The starting design is a nanobody set against D-dopachrome decarboxylase from Dermanyssoidea, a group of mites. Residues are numbered sequentially along each chain, not by an antibody scheme.

Target: MPLCVLRTNLRHSAFGEDFHRLFSKCVADALNKPHEKVTVVLENEANMSRGGSKESTVWLTIESVGVFSAEKNKQISQTLRAHLRNLILVPENRVVITLRDLPKDELV

Starting nanobody: QVQLVESGGGSAQPGGSLRLSCAVSGSISNIYYLGWFRQAPGKQRELVARIIVKEDRTNYADSVKGRFTISRDNGWNTVYLQSNSLKPEDSAVYYCNVLKLSSGGYDIPLYWGQGTQVTVSS

Structure prediction before any mutation:
Amino acid sequence: MPLCVLRTNLRHSAFGEDFHRLFSKCVADALNKPHEKVTVVLENEANMSRGGSKESTVWLTIESVGVFSAEKNKQISQTLRAHLRNLILVPENRVVITLRDLPKDELV
Amino acid sequence: QVQLVESGGGSAQPGGSLRLSCAVSGSISNIYYLGWFRQAPGKQRELVARIIVKEDRTNYADSVKGRFTISRDNGWNTVYLQSNSLKPEDSAVYYCNVLKLSSGGYDIPLYWGQGTQVTVSS
């Protein structure tokens, strides 16, 4: 069950009504998980910076069971950066992704 | 499938204007956004403007805000970019694009036109 928190300084206007459905599909595909198992929290208009810059930035955290490894994480992050660039127009080098593998018994 | 054909490019003097058009045809249902991107030699393709279709809501790159206006006809068969107060830095190939909403699948199809050149003399 992927649990996603997308934190960004992008404004509400960068996100259409269908963003949650589209991004959930992107995550499901990247992790090879059912779309209905993906939860997305969007925290936009955050006061944040990266490298001392307040330009458009995303911090995406994903927690899930049994889908992460060093090799898979590279492919997952590359795919998700490309999707975010296409969906909300954030440069790929301004996207920080943290992936956390959860023990099965900690997701109830 | 979606077919996109740009027109209206050409040469302009600094401070001048050009109106770009994008004819949209084919399977035009279920579009998430239509947009204009541009690419100068040696640079990555970048957003200029887009419309999120359901909300009829526009987004602009900071470099063009107040100078460029994206618009469309009522049927979404044509998307326009009115490009005013042109600068040499606006010189690029301009591309129209569409991102569709997938129906039933995990695909999010992204379609591009062939591009139209805009050249602003220095």
């Amino acid at each position: 069950m992927p649990l996603c928190v997308l934190r960004t300084n992008l404004r509400h206007s960068a996100f259409g009504e269908d963003f949650h459905r589209l991004f959930s599909k992107c995550v499901a595909d990247a992790l090879n998980k059912p779309h209905e198992k993906v939860t997305v929290v969007l925290e936009n208009e955050a006061n944040m910076s990266r490298g001392g810059s307040k330009e458009s930035t995303v911090w995406l955290t994903i927690e899930s069971v049994g889908v992460f490894s060093a090799e898979k994480n590279k492919q997952i992050s590359q795919t998700l950066r490309a999707h975010l660039r296409n969906l909300i127009l954030v440069p790929e080098n301004r996207v920080v992704i943290t992936l956390r593998d959860l023990p099965k018994d900690e997701l109830v | 499938q979606v077919q996109l054909v740009e027109s209206g490019g050409g040469s302009a003097q600094p401070g001048g204007s050009l109106r770009l058009s994008c004819a949209v045809s084919g399977s035009i249902s279920n579009i998430y956004y239509l947009g204009w991107f541009r690419q100068a030699p040696g640079k990555q393709r970048e957003l200029v403007a887009r419309i999120i279709v359901k909300e009829d809501r526009t987004n602009y790159a900071d470099s063009v805000k107040g100078r460029f206006t994206i618009s469309r006809d009522n049927g979404w068969n044509t998307v326009y970019l009115q490009s005013n107060s042109l600068k040499p830095e606006d010189s690029a190939v301009y591309y129209c694009n569409v991102l569709k909403l997938s129906s039933g699948g995990y695909d999010i199809p992204l379609y591009w036109g062939q591009g139209t050149q805009v050249t602003v003399s220095s």

The binder's CDR2 follows the target from S13 to D18, while CDR3 lies along the helix bearing L22, K25 and D29. CDR1 reaches target G16 and N86, and framework residues F37 and L47 cover target L89.

Every structure and outcome here comes from computation, not from an assay. Each round makes substitutions in the parent, the best design up to that point.

## Round 1

Is R50->G with Y106->F likely to harm binding? Yes, it is predicted to be very harmful, so the parent stays.

Binder R50 in CDR2 hydrogen-bonds to the backbone of target A14 and L87 and rests against L89. Glycine has no side chain to do this. In CDR3, Y106 lies against target K25 and D29, and phenylalanine removes its hydroxyl. The variant has no reliable pose, and either substitution could be responsible.

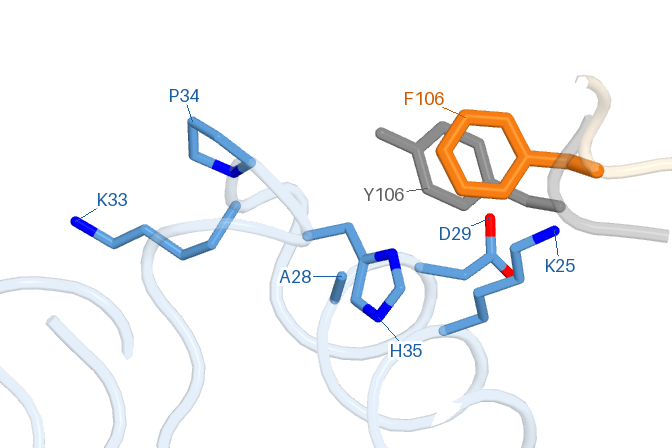
Y106->F is laid onto the parent's pose near target K25, D29 and H35, with the old side chain gray, the new one orange and target residues blue. The close-ups each come from a single predicted structure, whose polar contacts are dashed; the text goes by what most predictions agree on, which may be fewer bonds.

## Round 2

Is Y32->F harmful or helpful? Harmful, by prediction, and it is dropped.

Binder Y32 in CDR1 nestles among target G16, D18, L22 and L87, and hydrogen-bonds to the G16 backbone. Phenylalanine keeps the ring, yet the binder can no longer be placed with confidence. The hydroxyl probably helps anchor that ring.

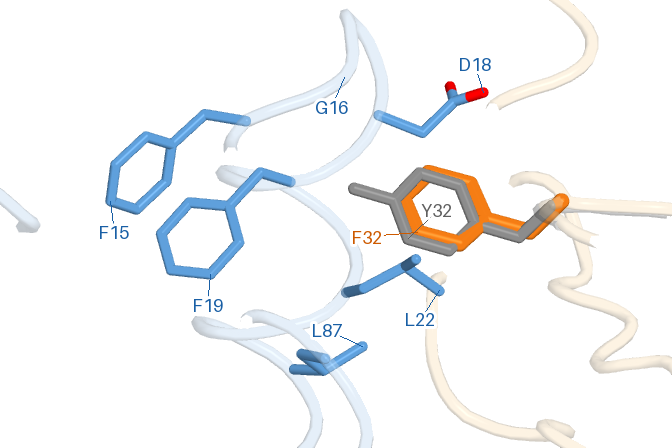
Y32->F is overlaid on the parent's pose among target G16, D18, L22 and L87.

## Round 3

Does E55->N with G105->W weaken or strengthen the binder's grip? It greatly weakens the predicted grip, and neither is kept.

Binder E55 in CDR2 touches target G16 and E17 and hydrogen-bonds to the E17 backbone, despite the like charges. G105 in CDR3 only grazes target K25. Tryptophan may crowd that helix and the shorter asparagine may miss the bond, but the variant's pose is too uncertain to tell.

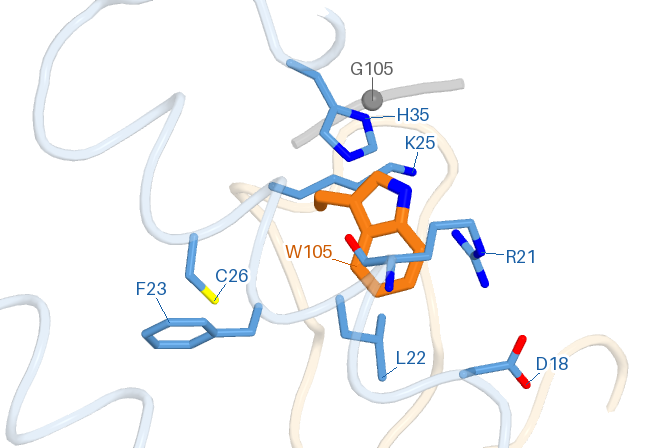
G105->W is placed on the parent's pose beside target R21, L22 and K25.

## Round 4

How does R50->F alter the interaction? The modelled interaction is diminished, so R50 stays.

No dependable pose emerges. Phenylalanine could in principle cover target L89, but it cannot hydrogen-bond to the backbone of A14 and L87. This lone substitution suggests that arginine's polar tip matters beyond its bulk.

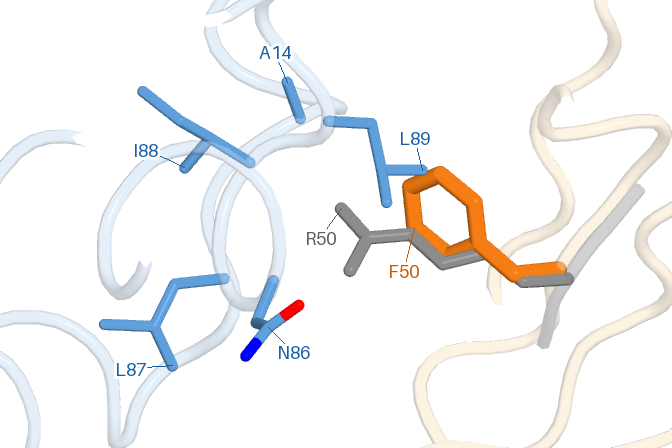
R50->F is overlaid on the parent's pose near target A14, L87 and L89.

## Round 5

Is E55->H with L110->H expected to enhance or reduce affinity? It is expected to reduce it sharply, and both are discarded.

Histidine replaces the binder glutamate that bonds to target E17's backbone, and also a CDR3 leucine that brushes target N86. Easing the charge clash at E17 might seem useful, but the pair yields no trustworthy pose, and their effects cannot be separated.

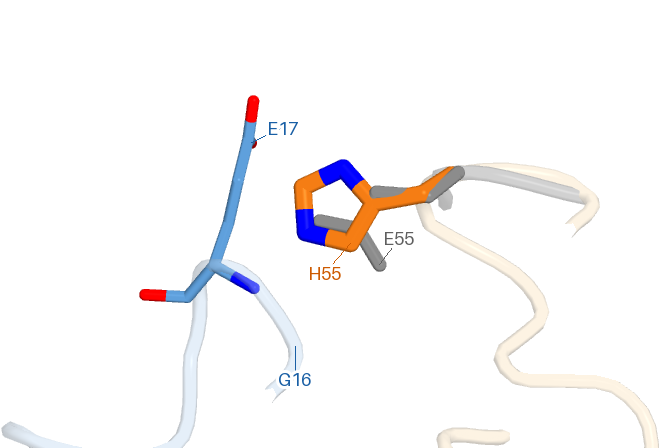
E55->H is laid onto the parent's pose next to target G16 and E17.

## Round 6

Does Y33->R with L99->H tend to improve or spoil binding? It spoils predicted binding badly, leaving the parent in place.

Both binder residues meet target N86: Y33 in CDR1 bonds to its backbone, and L99 in CDR3 leans against it. The variant finds no convincing pose. Adding a charge and a polar ring together may disturb this helix end.

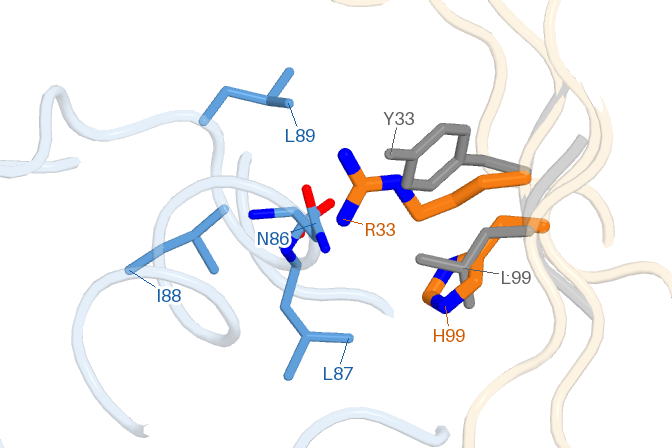
Y33->R and L99->H are overlaid on the parent's pose near target N86 and L87.

## Round 7

Is L101->P with I108->M likely to harm binding? No, it is predicted to help greatly, and this becomes the parent.

In CDR3, proline keeps L101's contact with target L22 but gives up D18. Where I108 met only L22, M108 also reaches C26, and its backbone hydrogen-bonds to target N86. Binder L99 gains target L87, and L110 settles against N86. Flexible methionine plausibly fits the greasy patch better, though proline may also reshape the loop.

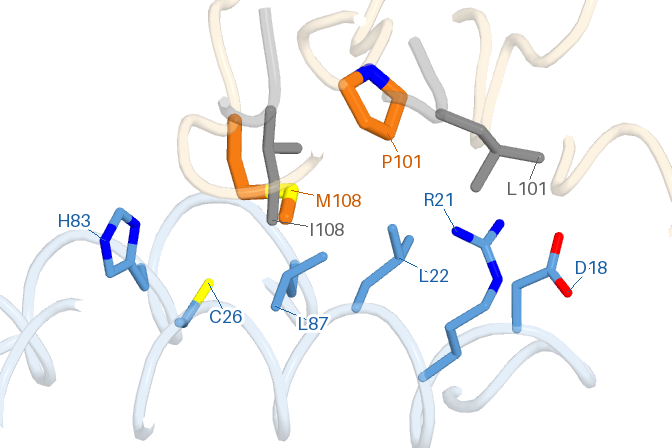
I108->M and L101->P appear with target D18, L22, C26, H83 and L87.

## Round 8

Is K54->Y with Y106->N harmful or helpful? Very harmful, according to the prediction, so neither carries forward.

Binder K54 in CDR2 loses its salt bridge to target D18, and the tyrosine lies against K25 instead. Y106 touched target D29, whereas asparagine holds no lasting contact. The pose shifts, breaking backbone bonds from binder Y33 to target N86 and from R57 to S13. Both the charge and the ring may have steadied it.

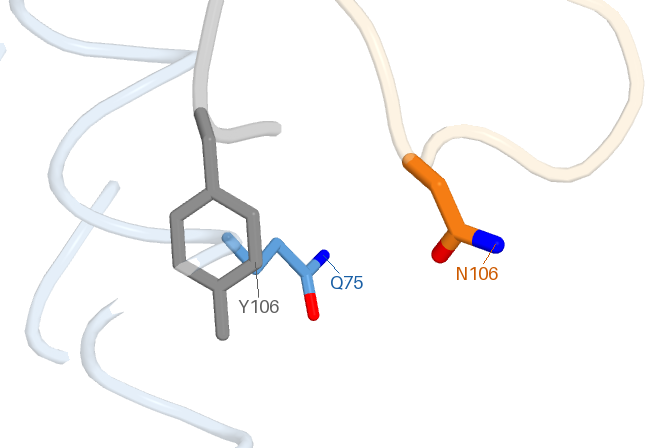
Y106->N is shown near target Q75, with the parent laid onto the new pose.

## Round 9

Does Y32->N with R57->K weaken or strengthen the grip? The computed grip is much weaker, and the parent stands.

The binder adopts a different pose. N32 leaves the tyrosine's site and merely grazes target H83. R57 in CDR2 bonded to the backbone of target S13 and F15, but K57 ends up near the like-charged R21. Lysine keeps the charge without arginine's forked hydrogen-bonding tip, though Y32's loss could also explain the result.

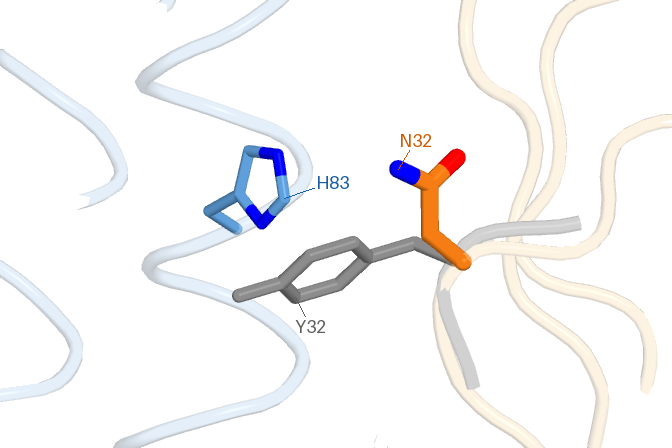
Y32->N is shown near target H83, with the parent superimposed on the new pose.

## Round 10

How does R50->Y with L99->F alter the interaction? The predicted interaction is greatly diminished, and both are dropped.

Tyrosine's hydroxyl is probably a poor stand-in for binder R50, which bridges target A14 and L87. Phenylalanine adds bulk where L99 meets target N86 and L87. No reliable pose results, echoing the earlier R50 variants, although F99 may contribute.

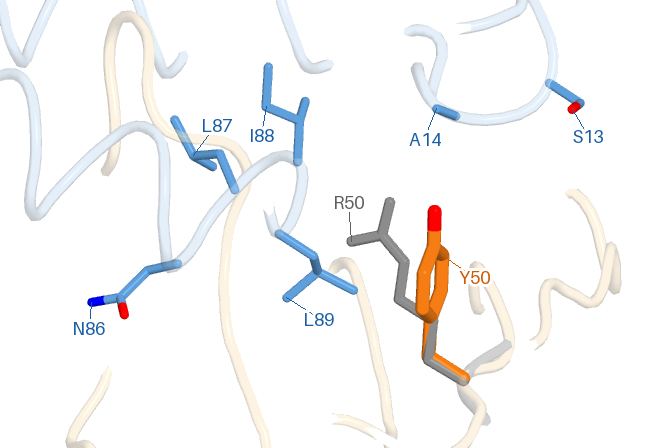
R50->Y is placed on the parent's pose near target A14, L87 and L89.

## Round 11

Is P109->E expected to enhance or reduce affinity? It is expected to enhance it, giving a new parent.

Neither residue at this CDR3 position keeps contact with the target. Next door, binder M108 gains target L87, while L110 loosens from N86. Direct contacts do not explain the gain; removing proline may let the loop settle differently.

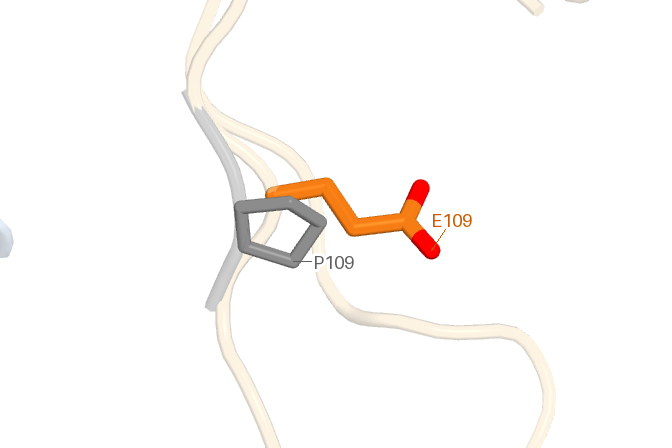
P109->E is shown with no target residue close enough to draw.

## Round 12

Does Y32->Q with Y106->F tend to improve or spoil binding? It tends to spoil predicted binding, so both tyrosines stay.

Binder Q32 touches and hydrogen-bonds to target D18, but gives up G16, L22 and L87. F106 loses target D29 and only skims K25. The pose shifts, bringing framework F37 and Q44 against target N86 and R85, while binder K54 loses a salt bridge to E17. The new contacts apparently fail to compensate.

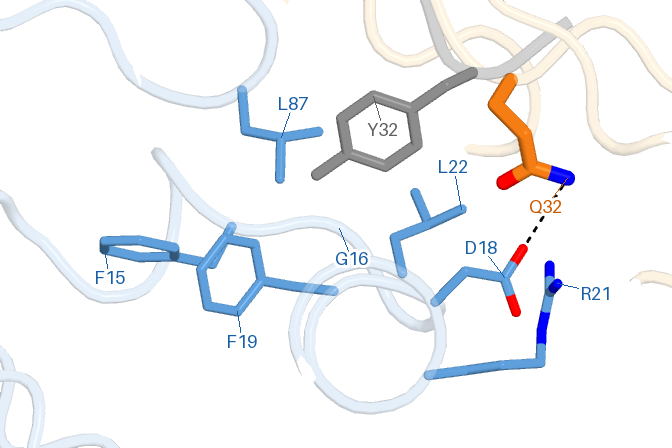
Y32->Q appears with target G16, D18, L22 and L87.

## Round 13

Is L110->N likely to harm binding? Yes, severely so in the prediction, and it is rejected.

Binder L110 only brushes target N86 in this parent, yet asparagine leaves the complex without a credible pose. So faint a contact does not explain the loss. Asparagine may disturb CDR3 itself.

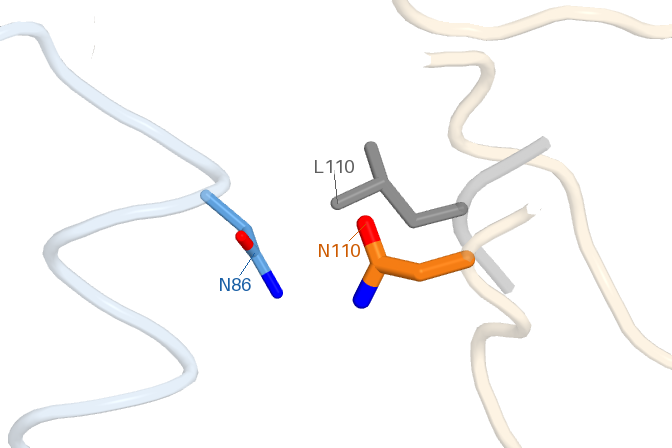
L110->N is shown beside target N86.

## Round 14

Is Y33->Q with P101->M harmful or helpful? Helpful, by prediction, and both enter the parent.

Binder Q33 preserves the hydrogen bond to target N86's backbone, so that bond needs no ring. M101 keeps target L22 and regains D18. Binder F37 moves from target L89 to N86, Q44 meets R85 and I52 reaches F15, while L99 leaves N86 and E55 lies less snugly against E17. Methionine's reach may help, but neither substitution is isolated.

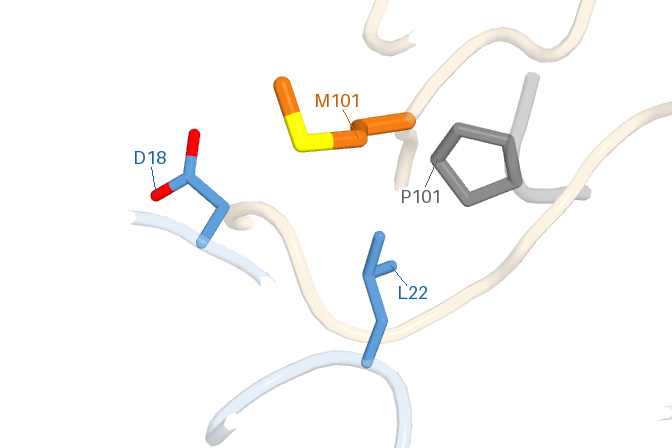
P101->M appears with target D18 and L22.

## Round 15

Does E55->R weaken or strengthen the grip? Neither: the predicted grip is essentially unchanged, and E55 stays.

Arginine turns the like-charge pairing with target E17 into a salt bridge. However, E55's backbone bond and G16 contact go, as do the bonds from binder R57 to target S13 and F15 and from N59 to S13. Gains and losses appear to cancel.

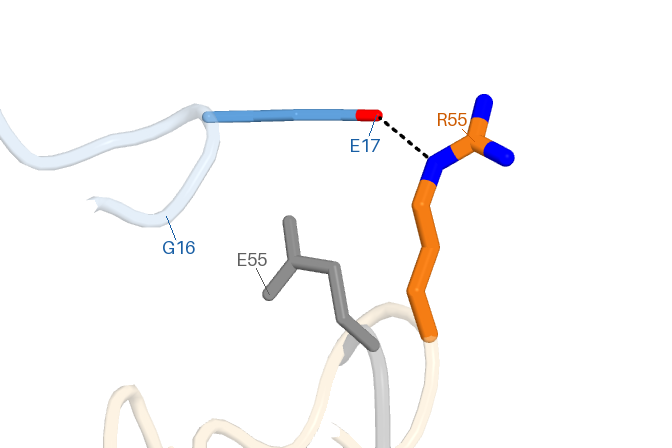
E55->R is shown beside target G16 and E17.

## Round 16

How does L110->G alter the interaction? Its predicted strength is about the same, so the parent is retained.

Glycine gives up leucine's contact with target N86. Binder G105 gains a backbone bond to target R21, and E55 closes on E17 but nears the like-charged D18. Meanwhile Y32 loses G16 and F37 loses N86. Leucine's contact seems dispensable here, so the earlier asparagine result probably reflects that residue or that parent.

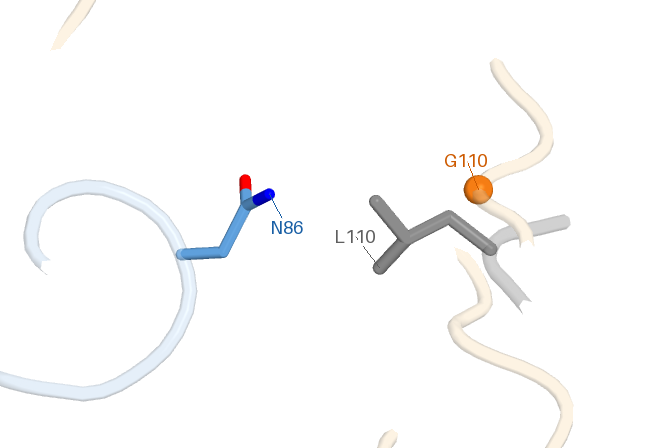
L110->G is shown next to target N86.

## What the target wants

The best design overall comes from round 14: QVQLVESGGGSAQPGGSLRLSCAVSGSISNIYQLGWFRQAPGKQRELVARIIVKEDRTNYADSVKGRFTISRDNGWNTVYLQSNSLKPEDSAVYYCNVLKMSSGGYDMELYWGQGTQVTVSS

It differs from the start by Y33->Q, L101->M, I108->M and P109->E, and is predicted to bind far better, with a confidently modelled interface.

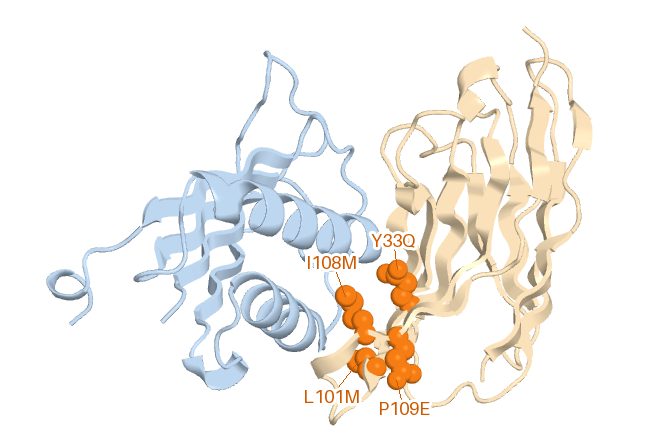
The whole final complex shows the target in pale blue, the binder in pale orange and the side chains changed from the start as orange spheres.

The predictions favor hydrogen bonds to the target's exposed backbone: binder Y32 to G16, R50 to A14 and L87, and R57 to S13 and F15. Tyrosine at 32 and arginine at 50 have the clearest support, since each also loses ground when replaced alone. At 33, glutamine can supply the bond to target N86.

They also favor flexible, hydrophobic side chains in CDR3, with M101 over target L22 and M108 against C26, H83 and L87, and glutamate over proline at 109. Binder K54 pairs with target E17 and D18, and Y106 lies along R21, K25 and H35, though the evidence for these two, as for R57, comes from paired substitutions.

The predictions argue against removing Y32's hydroxyl, exchanging R50 for a ring, or placing asparagine at 110. A new salt bridge at 55 brings no predicted gain when backbone bonds are lost along with it.